Nanobody edits against cytochrome c oxidase assembly factor 6

The target is cytochrome c oxidase assembly factor 6 from Saccharomycetales: MGLFSKEKSPEAPNRSKREKCWESRDIYFKCLDRIDVVNPLDKNVQDKISKNCSKEDAQFQKDCVASWVKYFKEKRPFDIKKEKILREAAEQQANAKIEK

The starting nanobody, numbered sequentially along its chain: QVQLQESGGGLVQPGGSLRLSCAASGTTISDKLLGWYRQAPGKERELVASIAMGGGTDYAESVEGRFTISRDNVKNTLYLQMNSLKPEDTAMYYCRDYSGDSWGQGTQVTVSS

Backbone model:
Amino acid sequence: MGLFSKEKSPEAPNRSKREKCWESRDIYFKCLDRIDVVNPLDKNVQDKISKNCSKEDAQFQKDCVASWVKYFKEKRPFDIKKEKILREAAEQQANAKIEK
Amino acid sequence: QVQLQESGGGLVQPGGSLRLSCAASGTTISDKLLGWYRQAPGKERELVASIAMGGGTDYAESVEGRFTISRDNVKNTLYLQMNSLKPEDTAMYYCRDYSGDSWGQGTQVTVSS
Repeated sequence: MGLFSKEKSPEAPNRSKREKCWESRDIYFKCLDRIDVVNPLDKNVQDKISKNCSKEDAQFQKDCVASWVKYFKEKRPFDIKKEKILREAAEQQANAKIEK
Repeated sequence: QVQLQESGGGLVQPGGSLRLSCAASGTTISDKLLGWYRQAPGKERELVASIAMGGGTDYAESVEGRFTISRDNVKNTLYLQMNSLKPEDTAMYYCRDYSGDSWGQGTQVTVSS
């Protein structure tokens, strides 16, 4: 009976939609990771995405407004590059502390 | 439909500041996901800063703490305040409205001694 007693405030609809959008985005991006696709907007990988991640892409596009889908797809290569830079910096730092 | 006009670029010394403006017409920006991108010679266009409908912002690591994205809903204008500028910030800067496929024409920022 507790399930029905929960209510959402006016702010909650936007927050709930955002959480669904982010969850679907993460599921889609994990699928892209599995097939080694960095840039989902690259014309050369569209067939690969369609064959392997079409369900995840469809759900992502359903749960997010189109502007957020564009933003996240464009941002993904940048985020991957940023993570690589941070990882390399951490490795250099680990190597340097062996001297001390 | 949606038209974006960047301005505020120029030549500035290292350590200086500039404020870029992006005037929008054809829509209101108050409920939009918007961003600033830049492209240096020989490099790919990269995301610099973004601002969401709820006011949440995100920045490239290379500019975090130095750049601030903001919007003025009354003037229908997106801003990028750039402080502590470095030669590496030299690029053509573009604003973007993610709800359409619109880019502005860009405004050049050159940081040089």

All structures and binding effects here are computed, and it would take experiments to confirm them.

Round 1. R96K, in the nanobody's CDR3, is predicted to bind more weakly than the start. R96 forms a salt bridge with target E74, while the lysine variant has no reliable pose. The charge is unchanged, so arginine's reach or broader hydrogen-bonding group may matter.

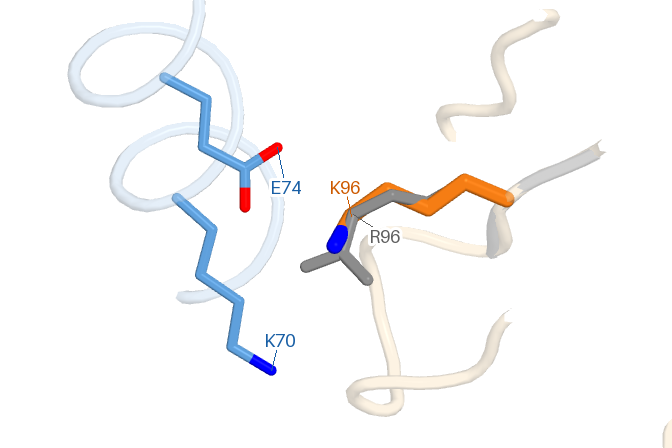
R96K overlaid on the earlier pose near K70 and E74, with the old side chain gray, the new one orange and target residues blue. Each close-up shows one of several predicted models, with close polar atoms joined by dashes; the discussion ignores those that don't recur across predictions.

Round 2. With Y98L in CDR3, predicted affinity is lower. The tyrosine rests against target S67, K70 and Y71, and with leucine the complex cannot be modelled confidently. A hydrophobic side chain alone seems insufficient here.

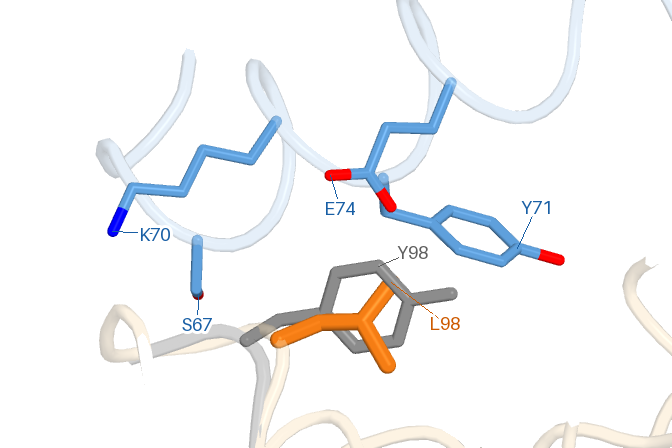
Y98L overlaid on the earlier pose beside target S67, K70, Y71 and E74.

Round 3. Computed binding goes down with S99D, also in CDR3. Serine only grazes target S67 and K70. Aspartate might seem a good partner for that lysine, but the variant's placement is uncertain, and the contacts do not say why.

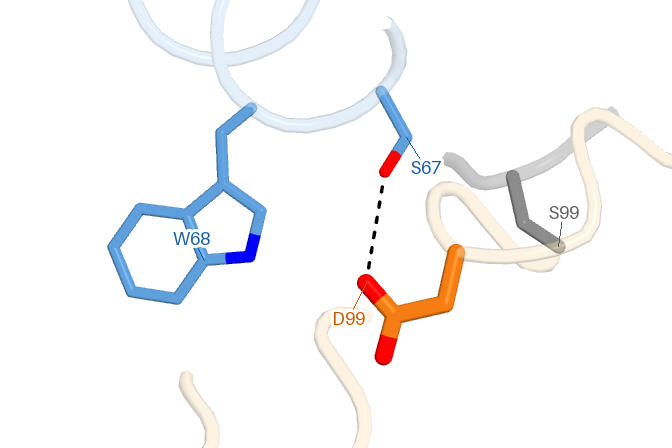
S99D with target S67 and W68.

Round 4. Y98H is predicted to bind more weakly. Histidine keeps a ring where tyrosine meets target S67, K70 and Y71, yet gives no dependable pose. Its smaller, more polar ring may cover that surface poorly. The start remains the working design.

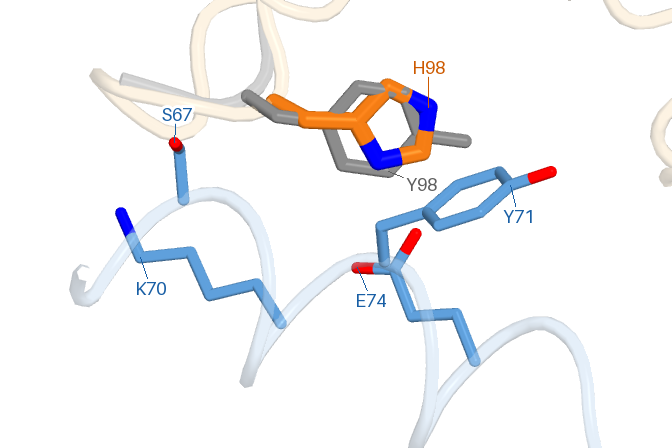
Y98H overlaid on the earlier pose beside target S67, K70, Y71 and E74.

Round 5. With G54P in CDR2, predicted affinity is higher. Glycine has no lasting contact, whereas proline lies against target R18. Elsewhere, the backbone of binder Y59 gains a hydrogen bond to target K82, and binder D101 gains a salt bridge with target K70. Proline restricts the backbone and may hold the loop in a useful shape. G54P enters the working design.

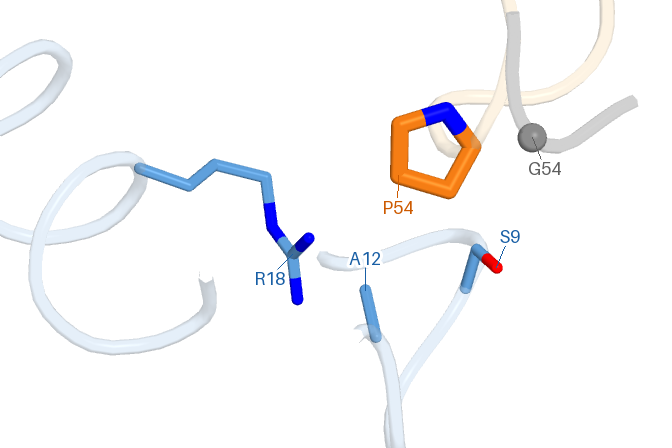
G54P with target S9, A12 and R18.

Round 6. Y59D in CDR2 plus R96Y in CDR3 is predicted to bind much more weakly than the working design. The original residues supply a backbone hydrogen bond to target K82 and the salt bridge to target E74, and the variant has no trustworthy pose. Tyrosine cannot replace arginine's charge, though either edit could be responsible.

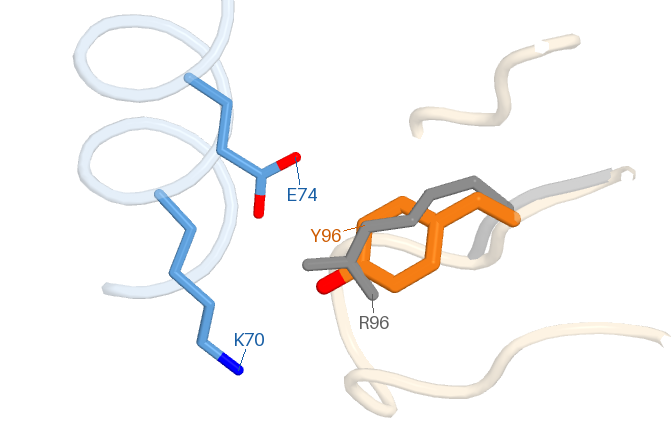
R96Y overlaid on the earlier pose near target K70 and E74.

Round 7. Computed binding goes down sharply with S50V in CDR2 and S99A in CDR3. Valine still touches target Y71 but lacks the hydroxyl for serine's hydrogen bond to it, while alanine, like S99, only brushes target S67 and K70. The pose shifts: binder Y98 gains contacts with those two residues, and binder D58 loses its packing on target K75 and salt bridge with target K82. The missing hydroxyl is a plausible cause, but neither edit is tested alone.

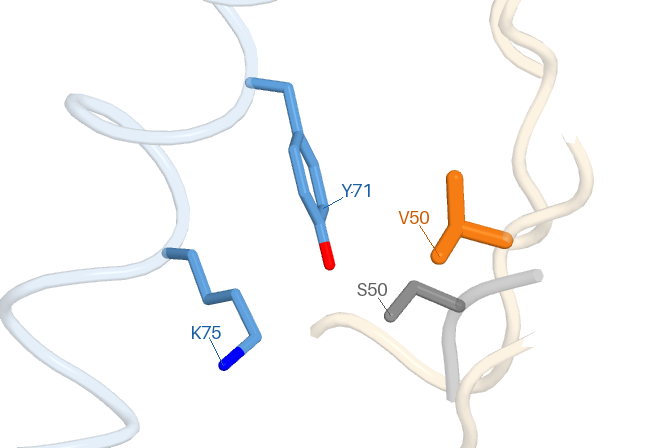
S50V with target Y71 and K75.

Round 8. With G55R in CDR2 and R96P in CDR3, predicted affinity is far lower. G55 has no steady contact, R96 pairs with target E74, and the variant cannot be placed reliably. Proline removes that charge and may distort CDR3, though the new arginine could also contribute.

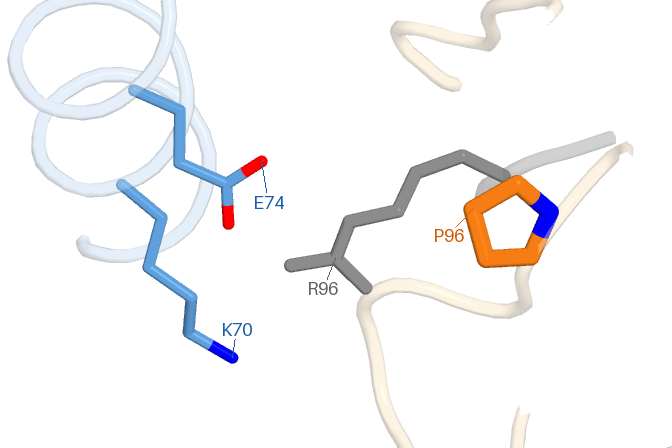
R96P overlaid on the earlier pose near target K70 and E74.

Round 9. P54D with G56R, both in CDR2, is predicted to bind more weakly. Aspartate turns proline's packing on target R18 into a salt bridge, and arginine skims target W22, where glycine made no steady contact. Binder M53 and Y98 also gain packing on target W68 and S67, respectively. These additions do not explain the decline, which might reflect losing proline's rigidity.

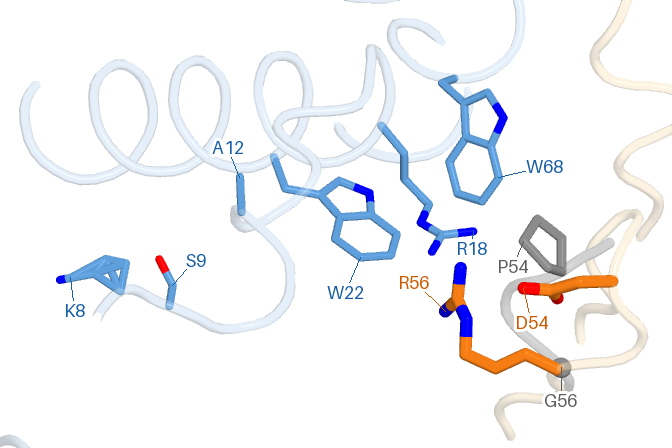
P54D and G56R with target residues including R18, W22 and W68.

Round 10. Computed binding goes down steeply with Y98T and G100D in CDR3. In the working design, Y98 lies against target Y71 and E74, and G100 is at the fringe of target K70. The variant yields no confident pose. Removing the ring probably hurts, but its effect cannot be separated from that of replacing a flexible glycine.

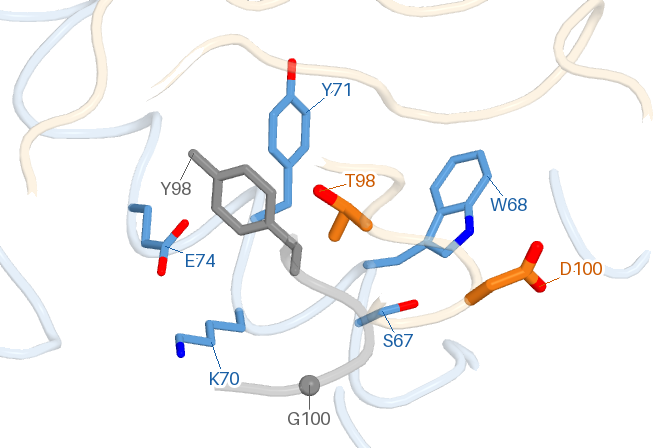
Y98T and G100D with target S67, W68, K70, Y71 and E74.

Round 11. With M53P in CDR2, predicted affinity is lower. Both residues make only glancing contact with target W68, and target F78 trades packing with binder E46 for packing with binder D58. That explains little, though two consecutive prolines may overconstrain the loop.

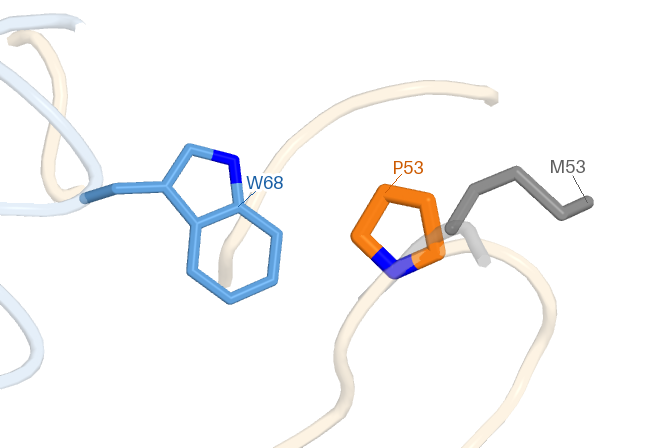
M53P with target W68.

Round 12. Y98V is predicted to bind far more weakly. Tyrosine's packing on target Y71 and E74 gives way to an uncertain pose. Short, branched valine presumably cannot span the same surface.

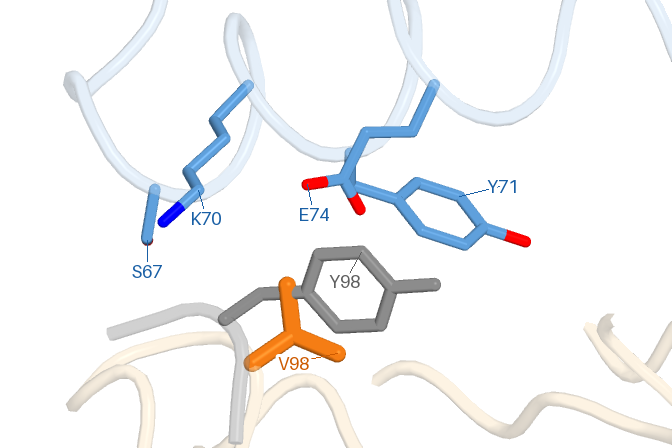
Y98V with target S67, K70, Y71 and E74.

Round 13. Computed binding goes down with S99P. Proline sits against target S67, which serine only grazes along with K70. The closer contact does not account for the result, so a cost to CDR3's backbone shape is one possibility.

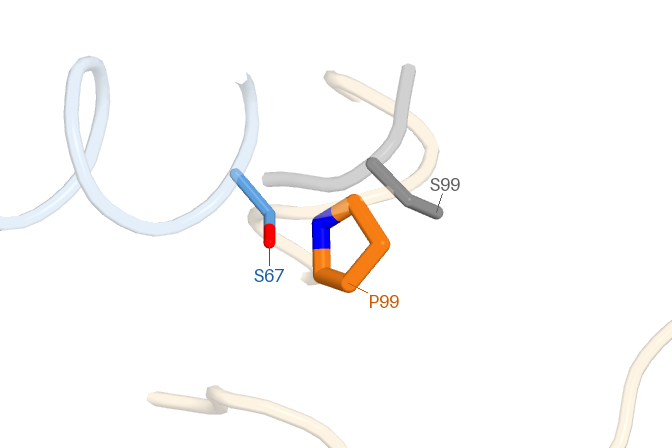
S99P with target S67.

Round 14. With Y98S, predicted affinity is much lower. Serine keeps a hydroxyl but drops the ring that meets target Y71 and E74, and no reliable pose emerges. Together with leucine, histidine and valine, this suggests that the position needs a large aromatic side chain.

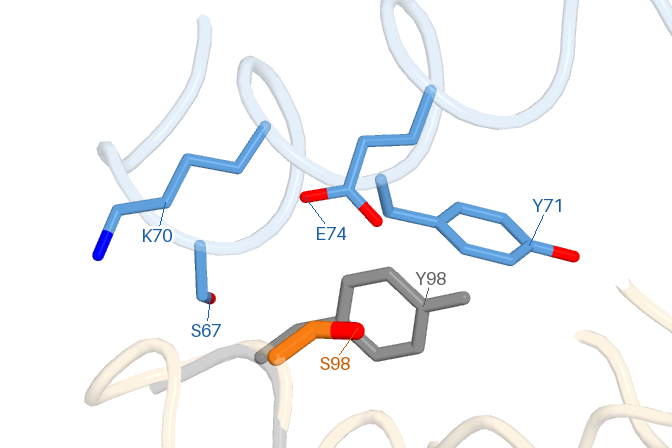
Y98S overlaid on the earlier pose beside target S67, K70, Y71 and E74.

Round 15. L33V, in CDR1, is predicted to bind more tightly. Both side chains nestle against target W68 and Y71, so the contact partners do not explain the gain. The more compact valine may fit those rings with less strain. The working design now carries L33V and G54P.

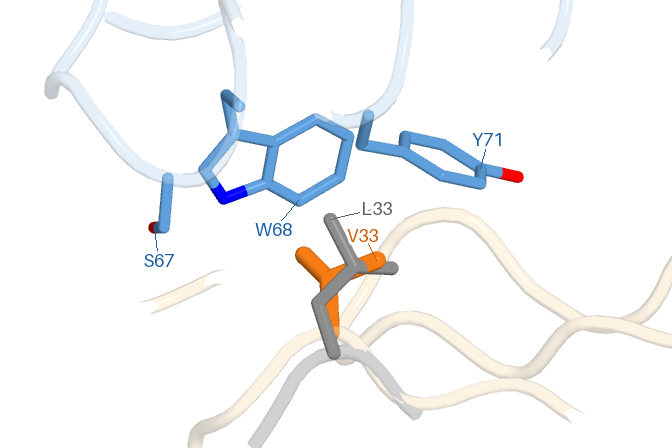
L33V with target S67, W68 and Y71.

Round 16. With G56D in CDR2, predicted affinity is lower. Glycine has no steady partner, and aspartate just reaches target W22. Such a marginal contact may not repay the loss of flexibility or the cost of a charge beside an aromatic ring.

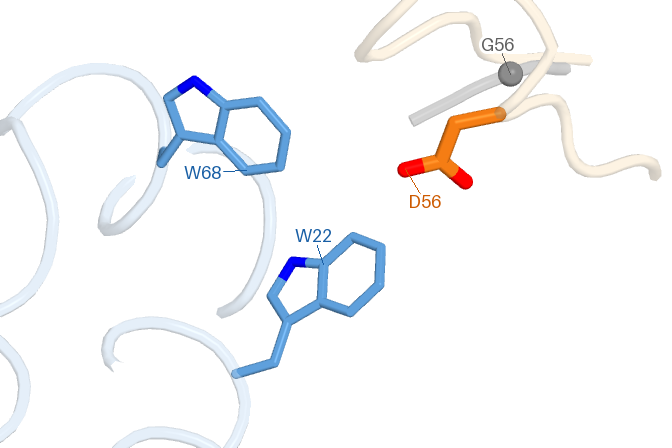
G56D with target W22 and W68.

Round 17. Computed binding goes up with A52L and G56D together in CDR2. Alanine packs only against target W68, while leucine also reaches Y71 and F72. D56 again grazes target W22. Binder M53 gains packing on target R18 and W22, and binder E46 leaves target F78. Since G56D alone is unfavorable on the same background, the gain probably comes from leucine filling out the aromatic patch, although A52L is not tested alone. Both edits join the working design.

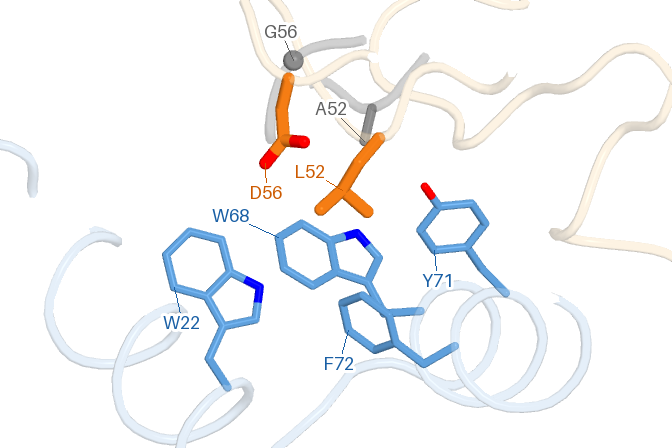
A52L and G56D with target W22, W68, Y71 and F72.

Round 18. R96K, applied to this working design, is predicted to bind more weakly. Lysine keeps the salt bridge with target E74 and avoids arginine's close approach to the like-charged target K70. However, K70 loses its hydrogen bond to the backbone of binder G100 and its salt bridge with binder D101. Arginine may therefore help organize CDR3 as well as supplying charge.

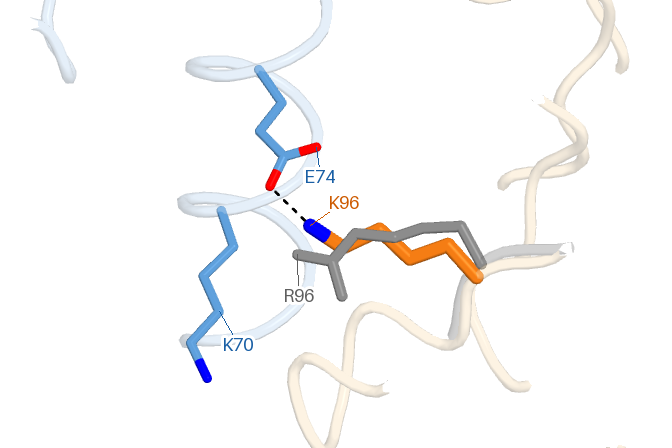
R96K with target K70 and E74.

Round 19. With S50Y and Y59E in CDR2, predicted affinity is far lower. S50 hydrogen-bonds to and packs against target Y71, and the Y59 backbone bonds to target K82, but the variant has no dependable pose. A bulky tyrosine may crowd the serine's site, though the two edits cannot be separated.

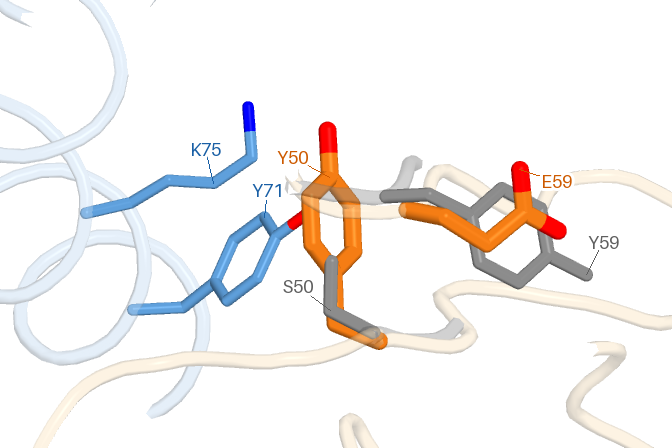
S50Y overlaid on the earlier pose near target Y71 and K75.

The best design overall is the one from round 17, carrying L33V, A52L, G54P and G56D. It has a confidently modelled interface and is predicted to bind much more tightly than the start.

Its sequence: QVQLQESGGGLVQPGGSLRLSCAASGTTISDKVLGWYRQAPGKERELVASILMPGDTDYAESVEGRFTISRDNVKNTLYLQMNSLKPEDTAMYYCRDYSGDSWGQGTQVTVSS

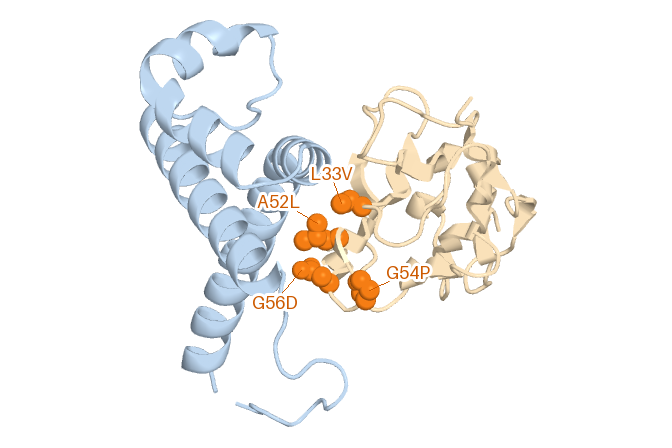
The final complex, with the target pale blue, the binder pale orange and side chains that differ from the start as orange spheres.

The predictions favor a binder that covers the target's helical aromatic patch of W68, Y71 and F72 with well-sized hydrophobic side chains: compact valine at binder position 33 and longer leucine at 52. They also favor keeping the small hydroxyl of S50 and the large ring of Y98 against target Y71. Proline is preferred at binder position 54, beside M53, which packs against target R18, W22 and W68.

Around this core, the model favors matched charges. Binder R96 pairs with target E74, which also takes a hydrogen bond from framework Y37, and binder D101 pairs with target K70. Binder D58 bridges to target K75 and K82, with binder E64 also meeting K82. Framework L47 adds packing on target K75 and F78, although these framework contacts and D58 and D101 are never tested by editing.

The predictions argue against shrinking Y98, replacing R96 even with lysine, and putting proline at 53 or either proline or aspartate at 99. Replacing S50 also looks risky, on the evidence of paired edits only. D56 is carried along without evidence that it helps, and an extra contact or salt bridge is not enough by itself to raise predicted affinity.